User: The target is an acyl carrier protein from an unclassified Kitasatospora.

Target sequence: MATTTEHGPVVADIIGIFADILDADGEISPDSDFFESGGNSVLAGVLVAKLQKAFQAKVTIREVFAASTPAQLADVVVARAAAPR

Starting nanobody, numbered sequentially along the chain: DVQLVESGGGLVNPGGSLRLSCAASGRTSDIQAMGWFRQAPGKEREFVVAILSSGRTYDAVSLEGRFTISRDNAKNTVYLQINSLRPEDTAVYYCASTVFVYNPSYGTYKPKTYWGQGTLVTVSS

Folding the sequences together gives this model.
Amino acid sequence: MATTTEHGPVVADIIGIFADILDADGEISPDSDFFESGGNSVLAGVLVAKLQKAFQAKVTIREVFAASTPAQLADVVVARAAAPR
Amino acid sequence: DVQLVESGGGLVNPGGSLRLSCAASGRTSDIQAMGWFRQAPGKEREFVVAILSSGRTYDAVSLEGRFTISRDNAKNTVYLQINSLRPEDTAVYYCASTVFVYNPSYGTYKPKTYWGQGTLVTVSS
């Protein structure tokens, strides 16, 4: 039986964003670390920009370093997107 | 190693425009992305814009499209065009480049980011 997390659709979207940025189709899981998967500070900036466009969630580069997997970022994004702004 | 040299910073009036340049030299054939960041006094360094090797560009949404990156591949140079300058745009602007560095001992690539020393932009208030 496959189960999904509370943020399953958000995690899936972030997996797609990671794969697109990192050119790593099919190799990104909810636990894939952005920086271990080929990320860096410039690409983290790109990631922040894509998250803001996709989810209207203001995530800082520092937060990406602290929450560097799709599962971790989904929690940040959902909490941030729930705010009125 | 890659060396980055920014230029074009200075004092400008609100509403003005400024073009920054970042010339890359050294091992430039492996550059995969270039971008601009900025750091205002007392603030974290923040993302401004980037251009990927594909030519795709990305900008920070909060900057409302006032910042545009372009690239001259023949010169390994990127430009940052800043329009409609505001006092809150006052910051040191840093160019960054990303390369994958091949480690021949293990046959793996690892990303490395190189930073310029920065160029100061001051918008009078």

Reply: Every structure and binding outcome here comes from computed models of the interface, not from measurement.

User: Does M34E hurt the nanobody's binding?

Reply: No, it is predicted to help, and the variant becomes the template. This CDR1 position only grazes target V42 with either methionine or glutamate, so the contacts don't explain the gain.

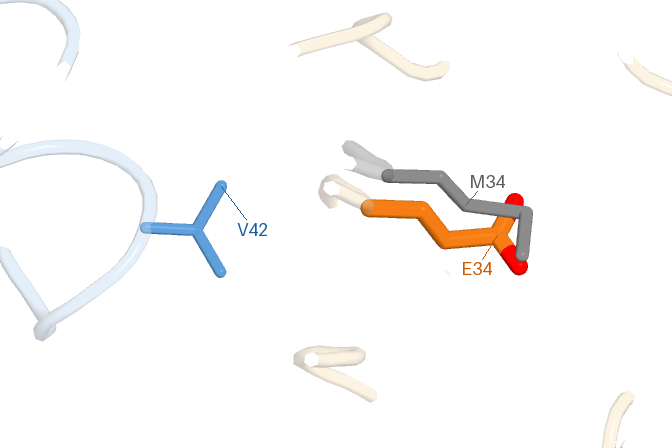
M34E near target V42, with the old side chain gray, the new one orange and the target blue. In every panel, a dashed line is a polar contact in that particular model; only those that persist from model to model count as bonds in the text.

User: Determine whether binding rises after Y58G.

Reply: No, predicted binding falls sharply. In CDR2, Y58 rests against target V46 and K50, whereas glycine hardly reaches V46. Binder F47 also loses target A49. Binder Q32 gains target L43, and binder D59 forms a salt bridge with target K53, but these apparently cannot replace the ring's packing.

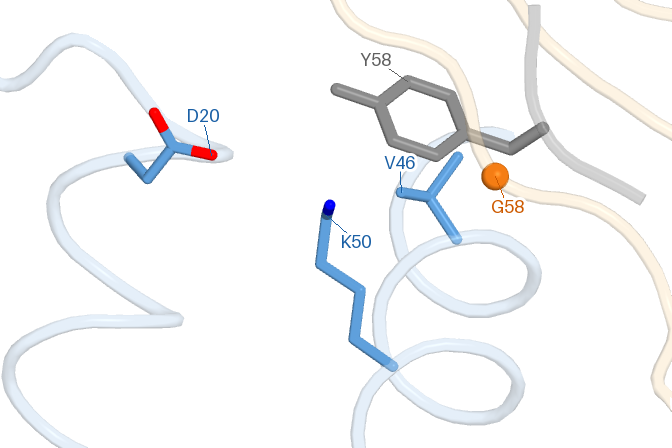
Y58G with target D20, V46 and K50.

User: Say whether Y58L/T113Y hurts or helps.

Reply: It hurts predicted binding badly. The pair removes the ring lying on target V46 and K50 and enlarges a CDR3 residue that skims target N40, S41 and V42. The variant has no reliable pose, and neither mutation can be singled out.

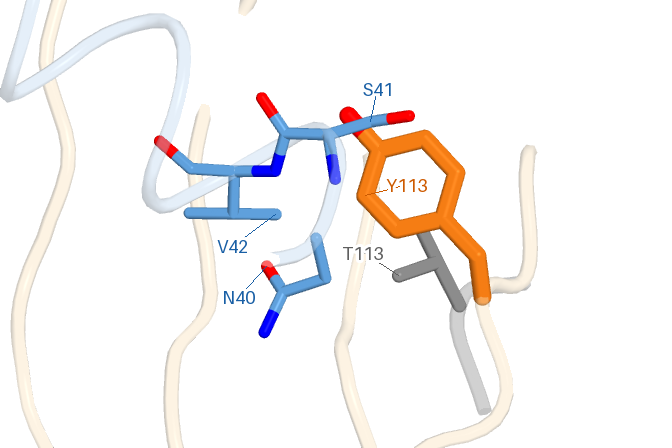
T113Y laid onto the template's pose, beside target N40, S41 and V42.

User: Does the A33I variant bind more tightly or more loosely than the template?

Reply: Far more loosely, by prediction. A33 in CDR1 sits against target V42, and with isoleucine the complex cannot be modelled confidently. There is probably too little room for a branched side chain.

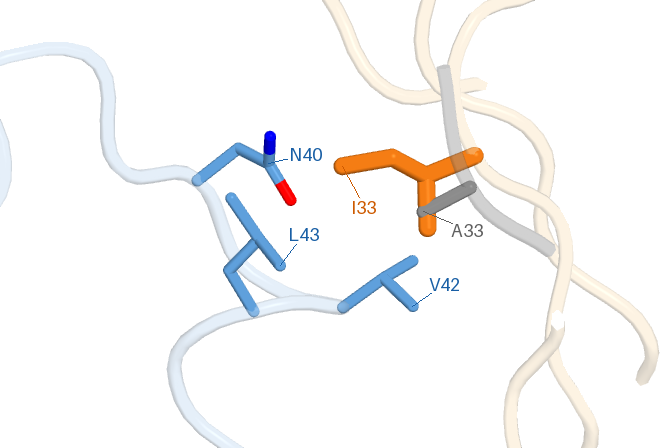
A33I with target N40, V42 and L43.

User: Classify E34L/A96G as affinity-enhancing, affinity-reducing or neutral.

Reply: Strongly affinity-reducing in the model. Binder E34 and A96, the latter in CDR3, both brush target V42, and the variant's placement is uncertain. Losing the charge or loosening the backbone might matter, but this round cannot separate them.

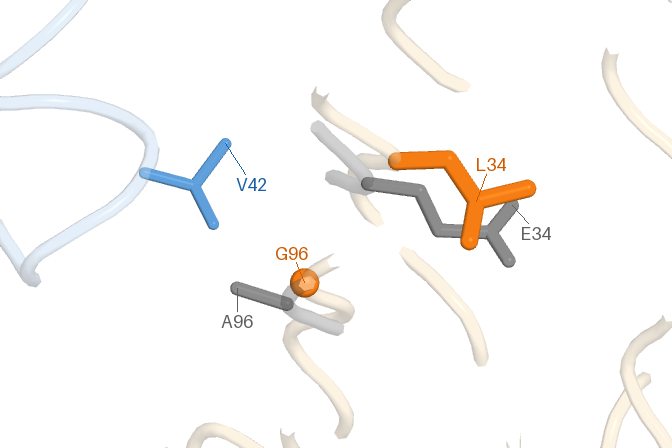
E34L/A96G near target V42.

User: Explain whether Q32V gains or loses affinity.

Reply: It loses a great deal of predicted affinity. Q32 in CDR1 hydrogen-bonds to target N40. Valine, shorter and nonpolar, cannot make that bond and keeps no stable contact, which likely explains the loss.

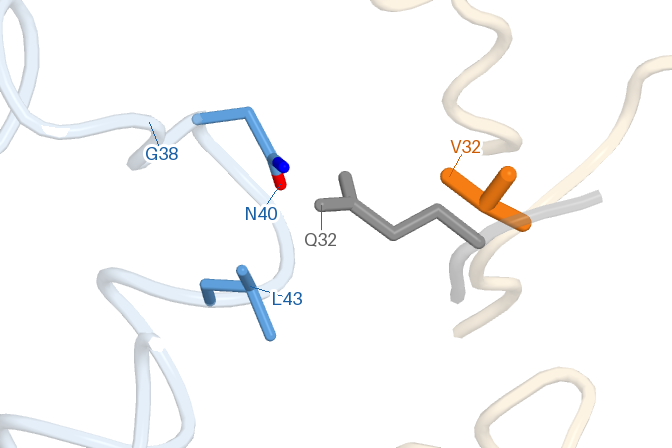
Q32V with target G38, N40 and L43.

User: Does G35S hurt binding?

Reply: Yes, it is predicted to hurt severely. G35 in CDR1 lies just within reach of target V42, and serine leaves no dependable pose. Even a small side chain may crowd this spot or disturb the nanobody's fold.

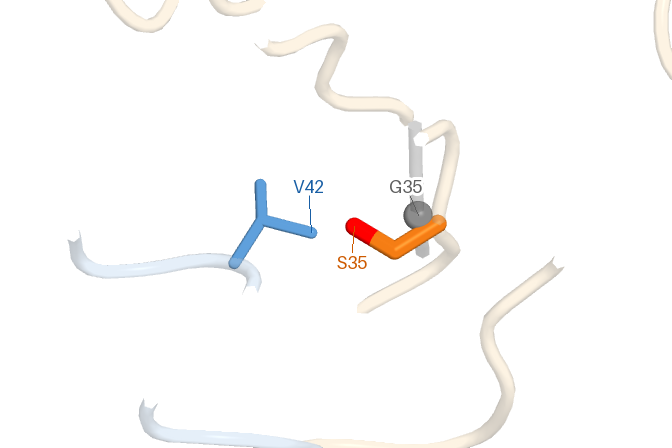
G35S beside target V42.

User: Determine whether binding rises after T113H.

Reply: No, computed binding drops steeply. Histidine packs against target N40, which threonine only skims, but binder Q32 loses its hydrogen bond to that residue. The ring may be displacing a more valuable polar contact.

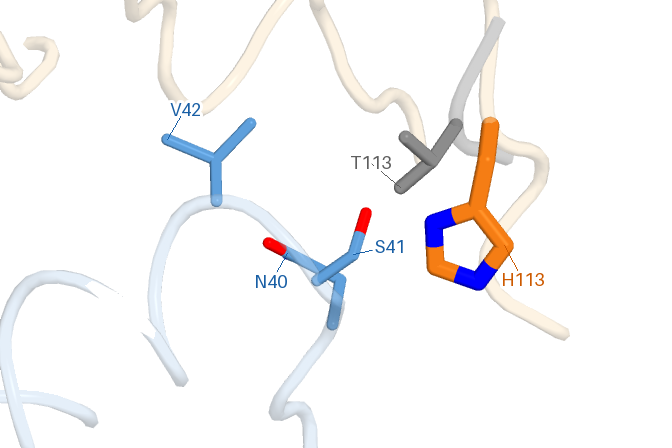
T113H with target N40, S41 and V42.

User: Say whether Y58N/T113V hurts or helps.

Reply: It hurts greatly in the prediction. Binder N58 still meets target V46 and K50 and adds a hydrogen bond to K50, while binder V113 settles against target N40. However, binder A33 loses its packing on target V42. That loss or the missing aromatic ring could outweigh the new contacts, though the mutations' separate effects are unknown.

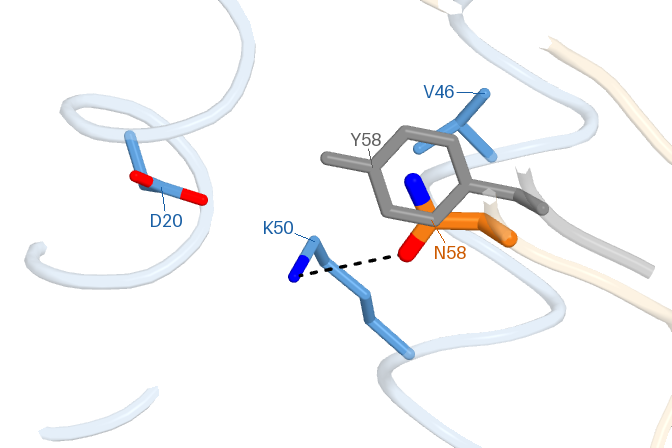
Y58N with target D20, V46 and K50.

User: Does D59T bind more tightly or more loosely than the template, which still carries only M34E?

Reply: More tightly, by prediction, so D59T joins the template. Either residue at this CDR2 position only grazes target A49, but binder E64 gains a salt bridge with target K53. Removing a nearby negative charge may let that pair form.

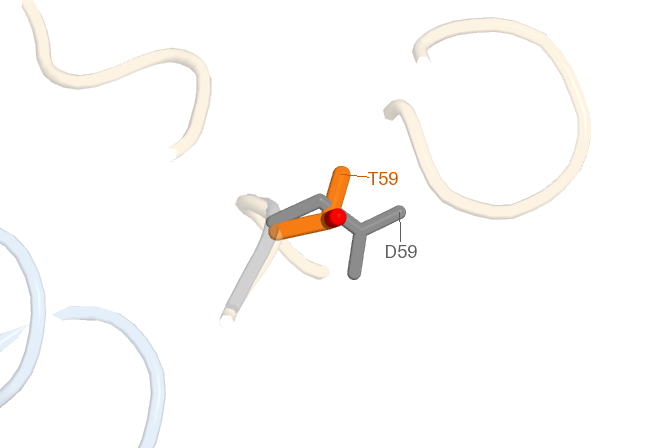
D59T, with no target residue close enough to draw.

User: Classify the effect of Q32E/T113E on affinity.

Reply: Affinity-enhancing in the model, and both mutations enter the template. Binder E32 keeps the hydrogen bond to target N40. Binder E113 goes beyond threonine's light touch, packing against target S41 and hydrogen-bonding to its side chain and backbone. A carboxylate suits those hydroxyl and amide donors, although neither mutation can take sole credit. In the framework, W115 gains target S41, V61 adds a backbone hydrogen bond to target Q52, and F47 loses target V46.

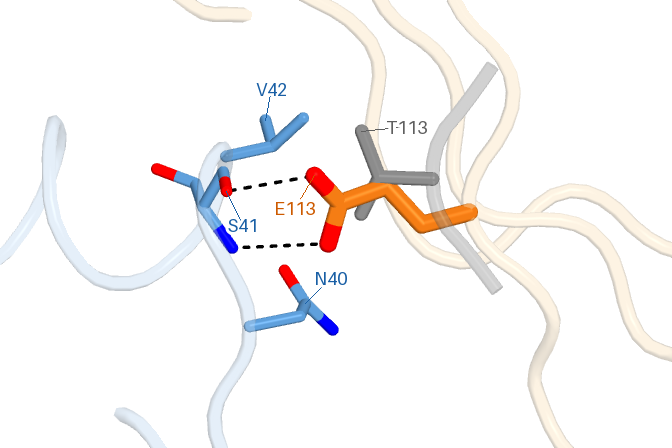
T113E with target N40, S41 and V42.

User: Explain whether G35T/Y58R gains or loses affinity against this new template.

Reply: It is expected to lose heavily. No trustworthy pose emerges. Threonine adds bulk near target V42, and arginine replaces the ring on target V46 and K50 with a positive charge that the lysine could repel. Either might be responsible.

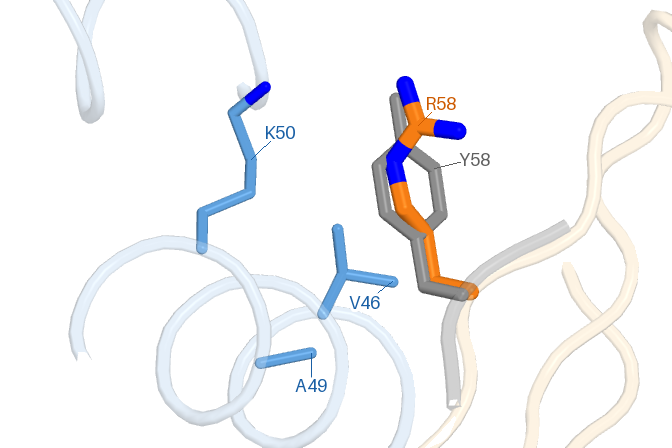
Y58R laid onto the template's pose, beside target V46, A49 and K50.

User: Does Y58H hurt binding?

Reply: No, predicted binding is essentially unchanged, and the template keeps Y58. Histidine holds target V46 but gives up K50, while binder T98 gains packing on target V42. This suggests that a flat ring against V46 supplies much of what the position needs.

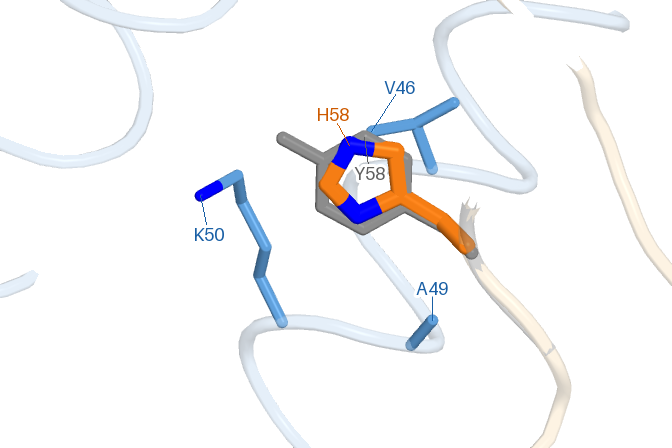
Y58H with target V46, A49 and K50.

User: Determine whether binding rises after L52M.

Reply: No, it stays flat in the model, so L52 remains. This CDR2 leucine brushes target L43 and V46. The longer, flexible methionine packs against L43, without evident benefit.

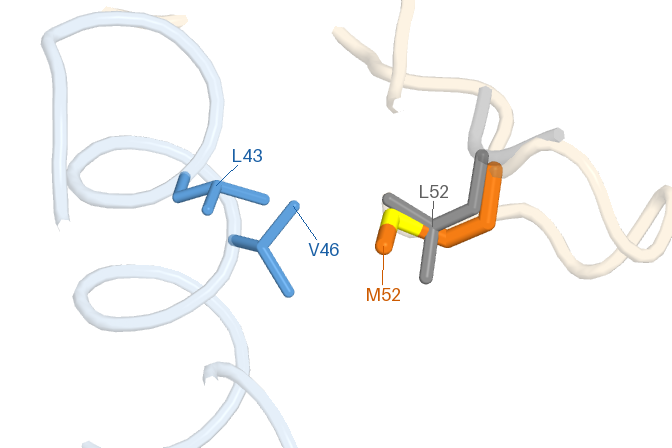
L52M with target L43 and V46.

User: Say whether G35L hurts or helps.

Reply: It hurts predicted binding severely. With leucine replacing the glycine near target V42, the nanobody cannot be placed with confidence. Together with G35S, this suggests there is no room for a side chain.

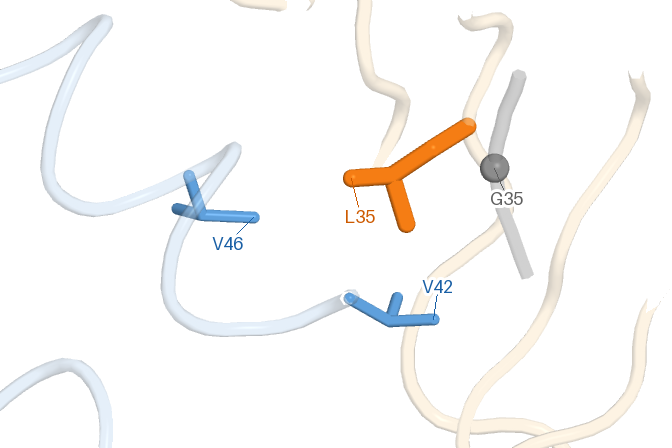
G35L with target V42 and V46.

User: Does E32F bind more tightly or more loosely than the template?

Reply: Much more loosely, by prediction. Phenylalanine trades the hydrogen bond to target N40 for packing on target L43. Binder F47 gains target I61, but binder V61 loses its backbone bond to target Q52. As with Q32V, a nonpolar residue seems a poor substitute for a hydrogen-bonding one.

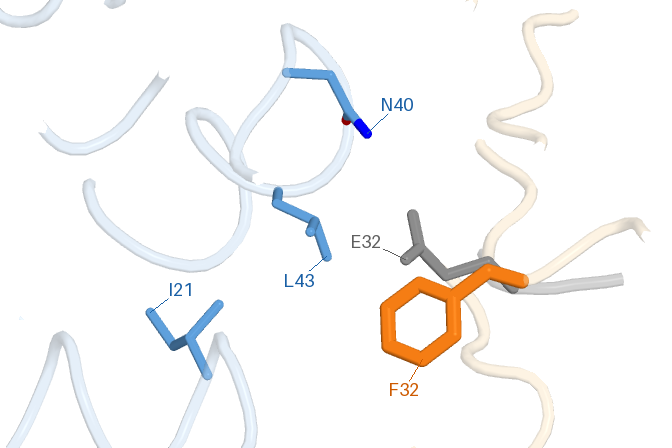
E32F with target I21, N40 and L43.

User: Which design comes out best overall?

Reply: The Q32E/M34E/D59T/T113E variant, which has a confidently modelled interface and is predicted to bind far better than the starting nanobody.

Its sequence: DVQLVESGGGLVNPGGSLRLSCAASGRTSDIEAEGWFRQAPGKEREFVVAILSSGRTYTAVSLEGRFTISRDNAKNTVYLQINSLRPEDTAVYYCASTVFVYNPSYGTYKPKEYWGQGTLVTVSS

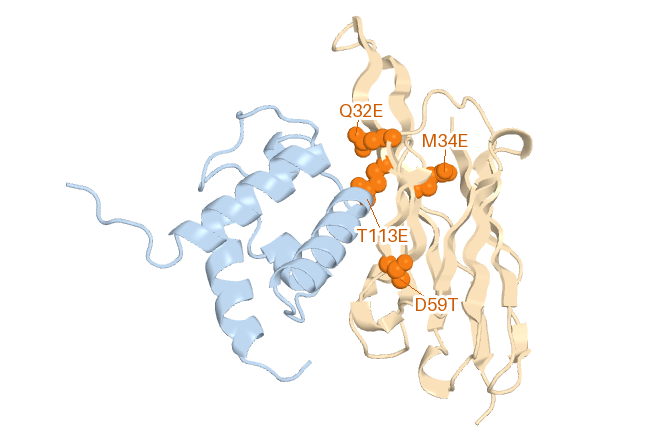
The final complex, with the target pale blue, the binder pale orange and the Q32E/M34E/D59T/T113E side chains as orange spheres.

User: What does this target want from a binder?

Reply: The predictions favor polar partners for target N40 and S41: binder E32 and T98 hydrogen-bond to the first, and binder E113 to the second, with W115 packed alongside. Near target V42 they favor keeping binder A33 and G35 small. Against target V46 they favor a ring at binder position 58, either tyrosine or histidine.

The framework also carries much of the interface. Its nonpolar F37 covers target V42 and I61, F47 meets target G45, and V61 lies against target Q52 and K53. Its acidic E44 and E64 pair with target R62 and K53, respectively. Binder E34 and T59 are favored too, despite little direct contact.

The models argue against adding bulk at binder positions 33 and 35, making 32 nonpolar, stripping the side chain from 58, or placing histidine at 113.